How can one small protein meet both the oily and the charged parts of a binding site? The molybdopterin synthase sulfur carrier subunit from Pseudomonadota poses this problem: its strands and loops set aromatic and aliphatic side chains beside arginines, glutamates and polar amides.

Target sequence: MNITVRYFASIREAMGTSSESLTTMATTVGALREELMARSEAAANALAHGKAVRMALNQEMCQGDAALKAGDEVAFFPPVTGG

Starting design, a helical minibinder of 94 residues: SPEEKEVGEGMKMYMFGQFFIYFYYAKEGDEKEAEKAKKIIVRRMNEHFDALEKVTKNKKVLKQIKKIRKLLKEEDPDINKVRKEFVKLVKLLQ

Predicted starting complex, target first:
Amino acid sequence: MNITVRYFASIREAMGTSSESLTTMATTVGALREELMARSEAAANALAHGKAVRMALNQEMCQGDAALKAGDEVAFFPPVTGG
Amino acid sequence: SPEEKEVGEGMKMYMFGQFFIYFYYAKEGDEKEAEKAKKIIVRRMNEHFDALEKVTKNKKVLKQIKKIRKLLKEEDPDINKVRKEFVKLVKLLQ
Repeated sequence: MNITVRYFASIREAMGTSSESLTTMATTVGALREELMARSEAAANALAHGKAVRMALNQEMCQGDAALKAGDEVAFFPPVTGG
Repeated sequence: SPEEKEVGEGMKMYMFGQFFIYFYYAKEGDEKEAEKAKKIIVRRMNEHFDALEKVTKNKKVLKQIKKIRKLLKEEDPDINKVRKEFVKLVKLLQ
């Protein structure tokens, strides 16, 4: 399936791009995160499970078990605070 | 209470993520995506408020929730103002 991924803030800087389109066999946001981590050392570090990476699916905050479908947009960003 | 703290922390984590998405698109001048994000903020914040109202007896928290609900009911809510009042709510829960 074809999806769009967006990267924000420090993750965008680490990935070297703000967005990309890709074809994936991943069926969840968490599986997609694992796939991206496997592509490069930069992605593995930026999206590492030990980091509090925030995820959104079609602009709604989500967990890794959120289901993907073709044309979806997934966002990865660091923790954000009110302050 | 432990329930109030758990519900409040979940709300805080979720809603600041949603605010981030809104302000990103608003800053980019992408009105379509910003409007979509605003509708999500209104819906999800009211849902979190429903849950928080069930577990809190704090009258200051309940009063602040009512204030924010009024802002969310406006035809075109001001998300800057909503965020400012939400920060005050978060401080009451600490």

All structures and binding outcomes here are computed predictions, not measurements. Each trial mutates the incumbent, the best design so far. Residues belong to the binder unless assigned to the target.

## Trial 1

Problem: Will the target be bound less tightly after p.Ile21Val/p.Tyr25Phe?

Solution: Yes, far less tightly, by prediction. Both original helix 1 residues rest against target Gln59. The mutations remove a methyl group and a hydroxyl, but no reliable complex emerges to show which loss matters.

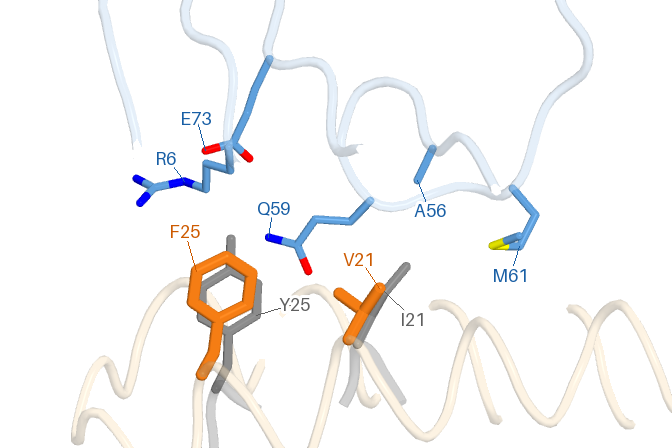
p.Ile21Val/p.Tyr25Phe near target Gln59 and Glu73, with old side chains gray, new ones orange and target residues blue. Dashes in these pictures mark polar contacts in a single prediction; the text follows the consensus of the predictions, so the two can differ.

## Trial 2

Problem: Does binding get worse or better with p.Glu33Lys/p.Arg44Lys?

Solution: Better, the model predicts, and this variant becomes the incumbent. On helix 2, Lys33 replaces a like-charge encounter with a salt bridge to target Glu73. That plausibly outweighs losing Arg44's salt bridge to target Glu60 and Ala37's backbone hydrogen bond to target Gln59, though neither mutation is tested alone.

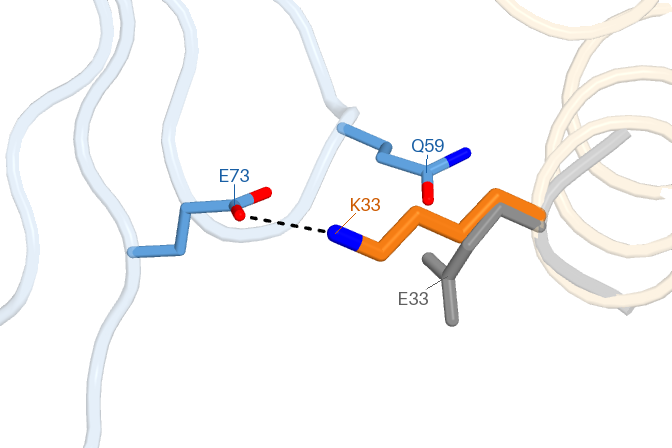
p.Glu33Lys beside target Gln59 and Glu73.

## Trial 3

Problem: What happens to binding with p.Lys36Gly?

Solution: Predicted binding goes down. Lys36 lies against target Gln59, whereas glycine makes no lasting contact, and Lys33's backbone hydrogen bond to that glutamine also disappears. Glycine may additionally loosen helix 2.

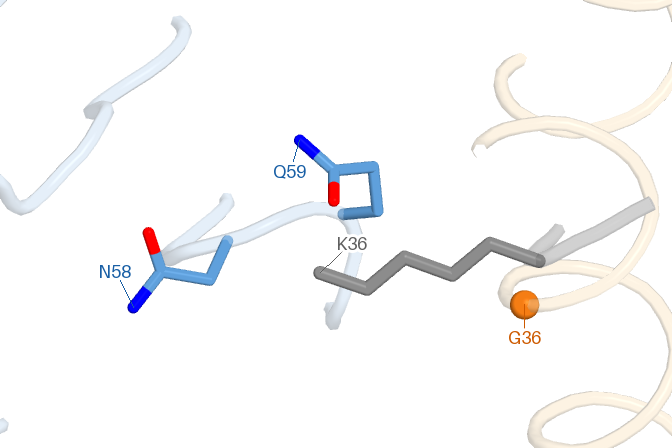
p.Lys36Gly beside target Asn58 and Gln59.

## Trial 4

Problem: Is p.Phe20Val/p.Tyr25Asp an improvement over the incumbent?

Solution: No, it is a predicted step backward. Phe20 nestles among target Phe8, Phe77 and Val80; valine no longer reaches target Phe77. Asp25 turns a hydrogen bond with target Arg6 into a salt bridge, apparently too little compensation for two lost rings.

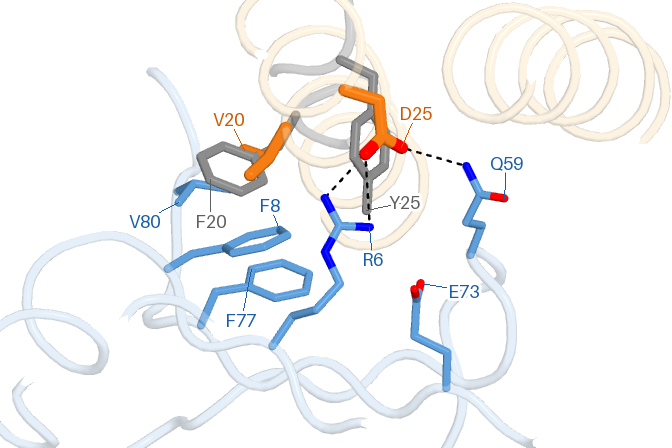
p.Phe20Val/p.Tyr25Asp with target Arg6, Phe8, Gln59, Phe77 and Val80.

## Trial 5

Problem: True or false: p.Gly17Leu/p.Lys36His strengthens binding.

Solution: False; modelled binding gets much weaker. Gly17 on helix 1 grazes target Met61, Phe77 and Val80, while Lys36 meets target Gln59. The variant cannot be placed confidently, so its contacts offer no explanation.

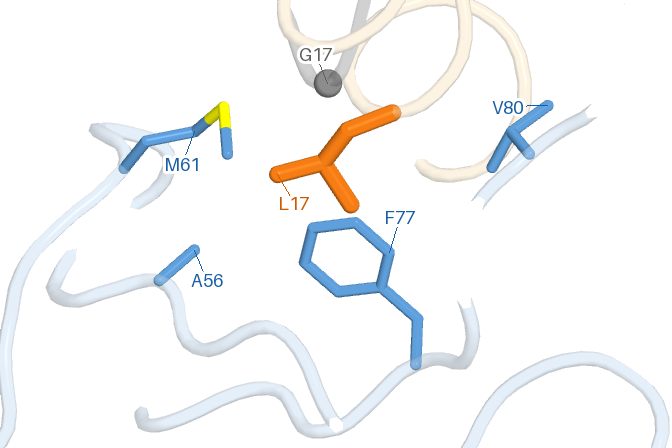
p.Gly17Leu facing target Met61, Phe77 and Val80.

## Trial 6

Problem: How does p.Met13Leu/p.Ile21Lys fare against the incumbent?

Solution: It is predicted to fare far worse. Met13 only brushes target Arg54, and Ile21 leans on target Gln59. Burying a charge at position 21 could be costly, but there is no dependable bound structure to confirm this.

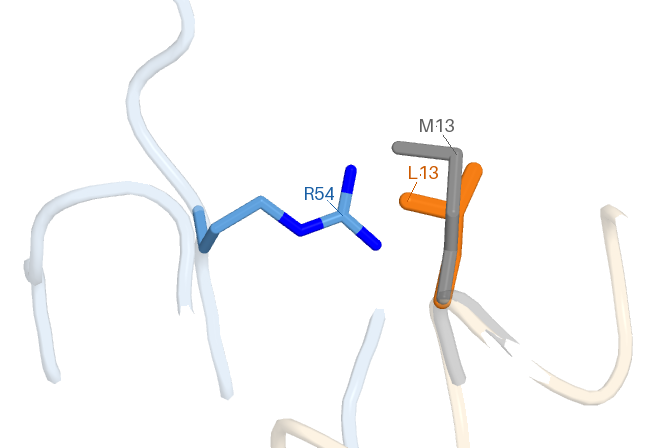
p.Met13Leu near target Arg54, with the variant overlaid on the earlier design's pose.

## Trial 7

Problem: Will the target be bound less tightly after p.Arg43Tyr/p.Arg83Asn?

Solution: Yes, less tightly, in the model. Tyr43 forfeits the salt bridge to target Glu60 and gains nothing steady. This seems the likelier cost, since position 83 on helix 4 only skims the target's tail before and after.

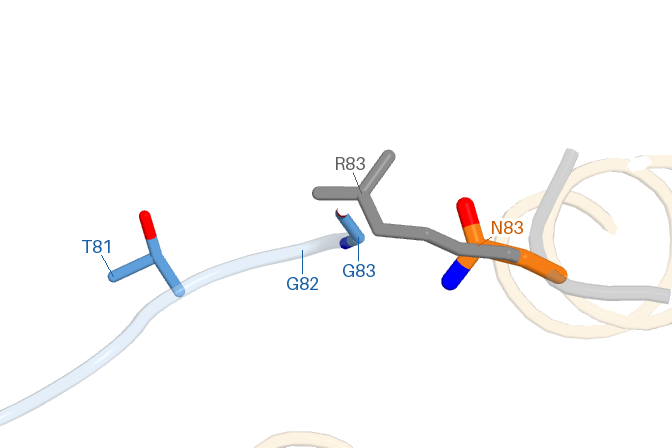
p.Arg83Asn beside target Thr81, Gly82 and Gly83.

## Trial 8

Problem: Does binding get worse or better with p.Met13Ile?

Solution: Better, by prediction, and the mutation is carried forward. Methionine hardly reaches target Arg54, but isoleucine settles against it. The branched, less flexible side chain may offer arginine a steadier packing surface.

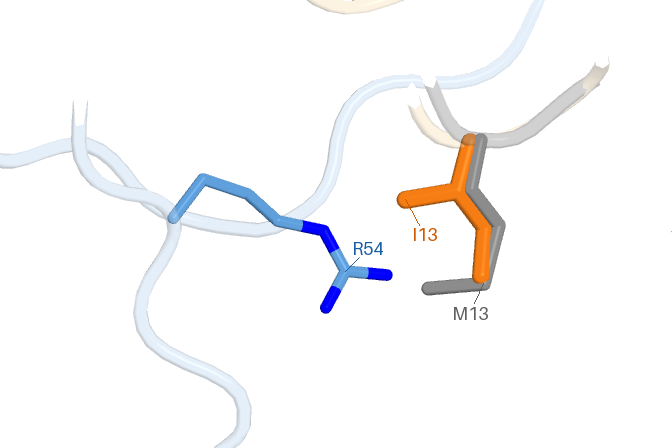
p.Met13Ile beside target Arg54.

## Trial 9

Problem: What happens to binding with p.Lys33Leu/p.Ile40Met?

Solution: Computed binding drops sharply. Leucine cannot reproduce Lys33's salt bridge to target Glu73, and methionine may fit poorly where Ile40 meets target Gln59 and Glu60. Without a trustworthy pose, both remain conjectures.

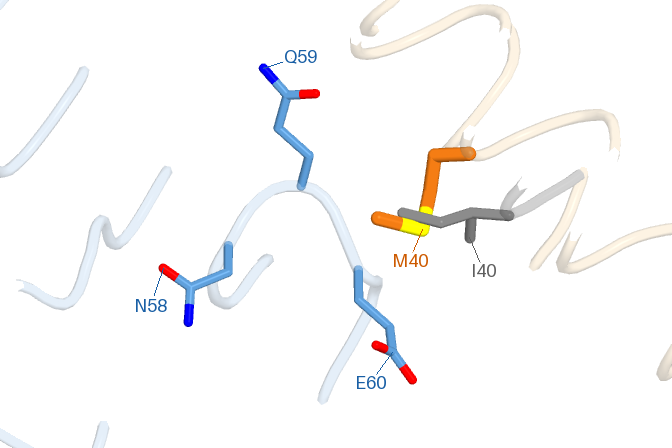
p.Ile40Met near target Asn58, Gln59 and Glu60.

## Trial 10

Problem: Is p.Gln18Ala/p.Arg83His an improvement over the incumbent?

Solution: No, it is a large predicted step backward. Ala18 loses glutamine's hydrogen bond to the backbone of target Gln59 and most of its contact with target Met61. His83 trades a hydrogen bond to the backbone of target Thr81 for contact with target Gly82. Losing these polar anchors probably hurts.

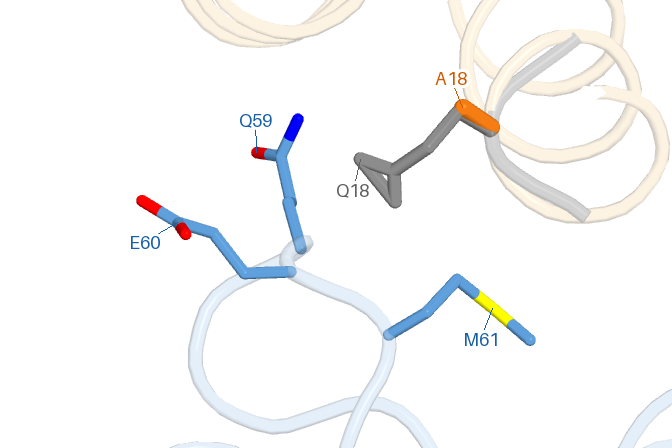
p.Gln18Ala beside target Gln59, Glu60 and Met61.

## Trial 11

Problem: True or false: p.Tyr24Ala/p.Val87His strengthens binding.

Solution: True; predicted binding improves greatly, giving a new incumbent. Ala24 still touches target Phe8, although positions 24 and 25 both lose hydrogen bonds to target Arg6, and His87 eases off target Gly82. Meanwhile Ile21 gains target Ala56 and Met61, and Tyr25 gains target Phe8. Less bulk at position 24 may let helix 1 seat more closely, but the credit belongs to the pair.

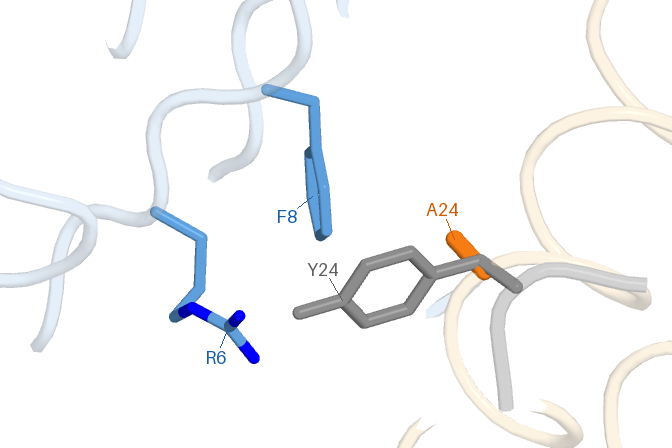
p.Tyr24Ala beside target Arg6 and Phe8.

## Trial 12

Problem: How does p.Glu53Ala/p.His87Ile fare against the incumbent?

Solution: About equally in the model, so the incumbent stays. Position 53 has no stable target contact either way, and Ile87 gives up only a glancing touch on target Gly82. Elsewhere, Ile21 loses some packing while Tyr25 regains its hydrogen bond to target Arg6, shifts that may cancel.

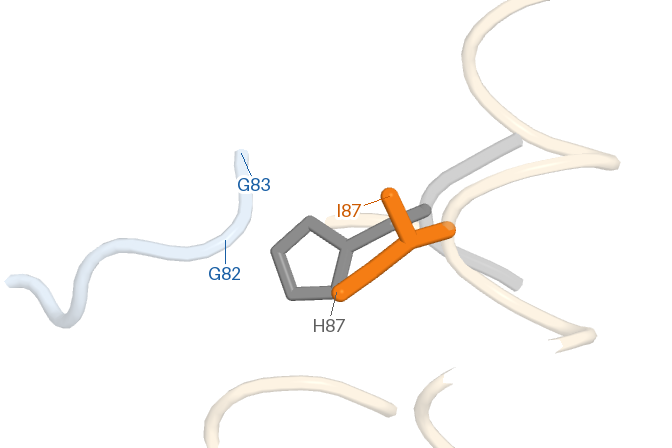
p.His87Ile near target Gly82 and Gly83.

## Trial 13

Problem: Will the target be bound less tightly after p.Gly17Phe/p.His87Arg?

Solution: Yes, weaker binding is expected. Phe17 reaches target Arg54, Met55, Met61, Phe77 and Val80, yet Gln18 stops packing against target Met61 and Phe20 leaves target Phe8. The ring may be displacing its neighbours, although Arg87, which just grazes target Gly83, could contribute.

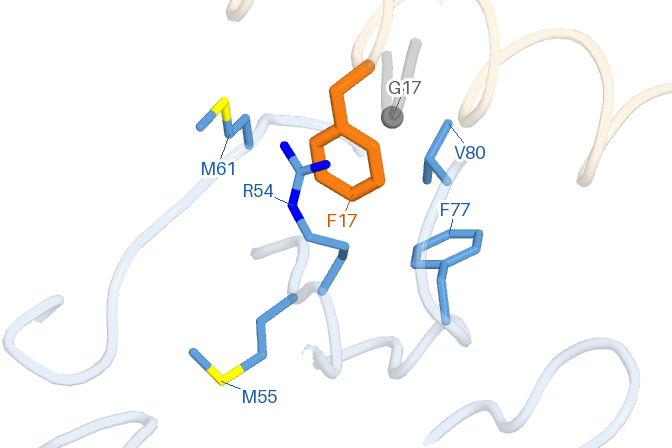
p.Gly17Phe among target Arg54, Met55, Met61, Phe77 and Val80.

## Trial 14

Problem: Does binding get worse or better with p.Tyr25Leu/p.His87Ile?

Solution: Much worse, the model predicts. Tyr25 lies against target Phe8 and Gln59 and hydrogen-bonds to target Glu73; leucine merely brushes target Arg6 and Gln59. Since Ile87 is tolerated in trial 12, the missing ring and hydroxyl are the probable cause.

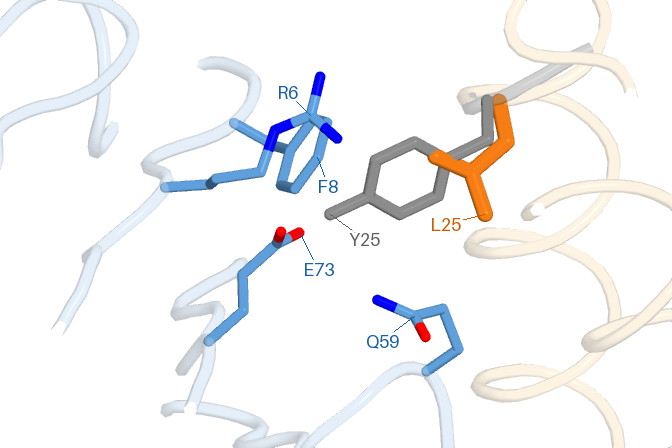
p.Tyr25Leu with target Arg6, Phe8, Gln59 and Glu73.

## Trial 15

Problem: What happens to binding with p.Ile21Met/p.Lys33Asn?

Solution: It is expected to go down. Met21 keeps isoleucine's partners, while Asn33 hydrogen-bonds to target Gln59 but loses the salt bridge to target Glu73. Lys36 also releases the backbone of target Asn58. A neutral amide may be a poor substitute for the charge.

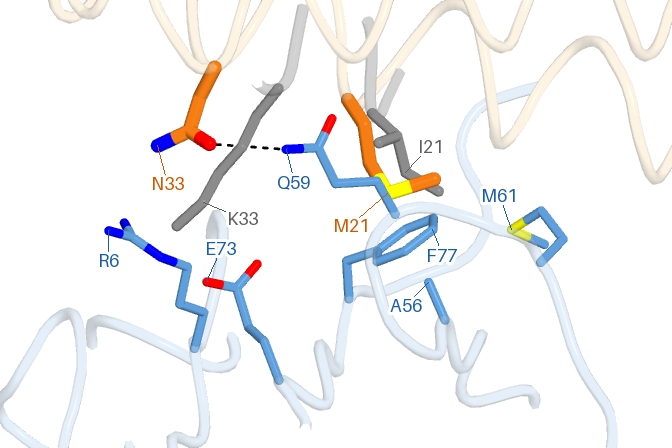
p.Ile21Met/p.Lys33Asn with target Ala56, Gln59, Met61, Glu73 and Phe77.

## Trial 16

Problem: Is p.Ile13Thr/p.Lys44Tyr an improvement over the incumbent?

Solution: No, the prediction is a major setback. Tyr44 gains packing and a hydrogen bond with target Glu60, but the smaller, polar Thr13 loses hold of target Arg54. Gln18's hydrogen bonds to the backbone of target Gln59 and Met61 vanish too, suggesting that helix 1 shifts.

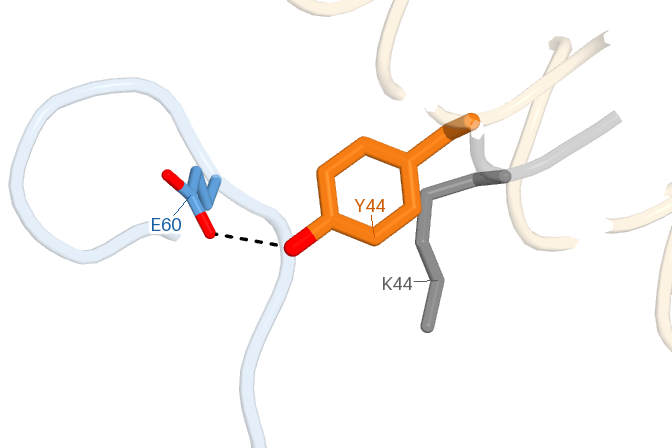
p.Lys44Tyr beside target Glu60.

## Trial 17

Problem: True or false: p.Tyr14Asp/p.Phe20Ile strengthens binding.

Solution: False; computed binding gets far weaker. Asp14 retains little of tyrosine's contact with target Met61. Ile20 touches target Val80 and Gly83 but abandons target Phe8 and Phe77. Both mutations plausibly leave hydrophobic surface poorly covered.

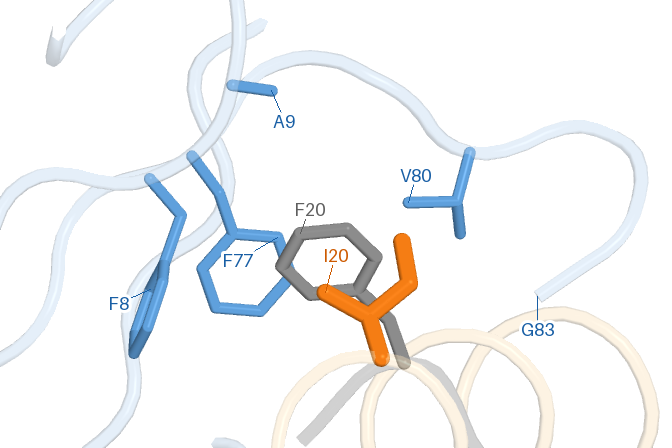
p.Phe20Ile with target Phe8, Phe77, Val80 and Gly83.

## Trial 18

Problem: How does p.Phe16Arg/p.Phe20Leu fare against the incumbent?

Solution: Far worse, by prediction. Arg16 loses phenylalanine's packing against target Val80 and Thr81. Leu20 keeps target Phe77 and adds target Thr81, but misses target Phe8 and Val80. A new salt bridge from Glu28 to target Arg12 apparently cannot make up the difference.

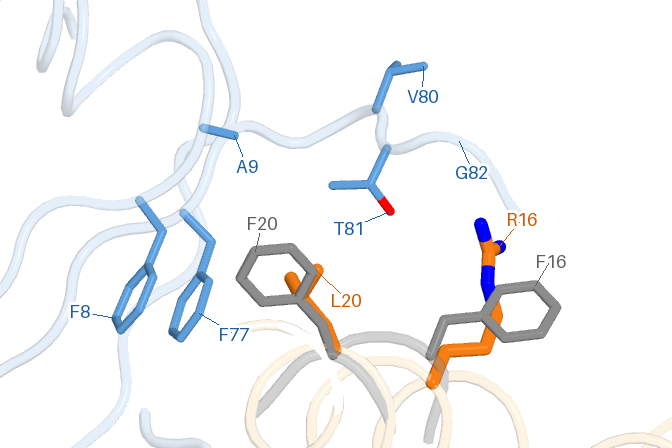
p.Phe16Arg/p.Phe20Leu with target Phe8, Phe77, Val80 and Thr81.

## What the predictions favor

The best design overall comes from trial 11 and carries p.Met13Ile/p.Tyr24Ala/p.Glu33Lys/p.Arg44Lys/p.Val87His. Its interface is modelled with confidence, and its predicted binding is far better than the starting design's.

Final sequence: SPEEKEVGEGMKIYMFGQFFIYFAYAKEGDEKKAEKAKKIIVRKMNEHFDALEKVTKNKKVLKQIKKIRKLLKEEDPDINKVRKEFHKLVKLLQ

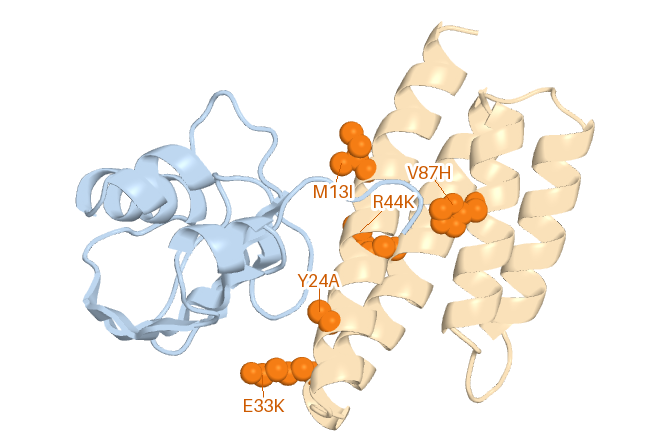
The final complex, with the target pale blue, the binder pale orange and side chains that differ from the start as orange spheres.

The predictions favor a largely hydrophobic face on helix 1. Aromatic Tyr14, Phe16 and Phe20 cover target Met61, Phe8, Phe77, Val80 and Thr81. Branched Ile13 meets target Arg54, and Ile21 fits among target Ala56, Gln59, Met61 and Phe77. Small residues at positions 17 and 24 appear to leave room for this packing.

Around that face, they favor matched polar partners: Gln18 and Lys36 for the backbone of the target's Asn58–Met61 loop, Tyr25 and Lys33 for target Glu73, and Arg43 for target Glu60. The final model also pairs Glu28 with target Arg6 and Arg83 with the backbone of target Gly82.

Most mutations come in pairs, so advice on single positions is tentative. With that caution, the predictions argue against removing the rings at 14, 16, 20 and 25, crowding position 17, putting a charge at 21 or glycine at 36, and giving up the positive charges at 33 and 43.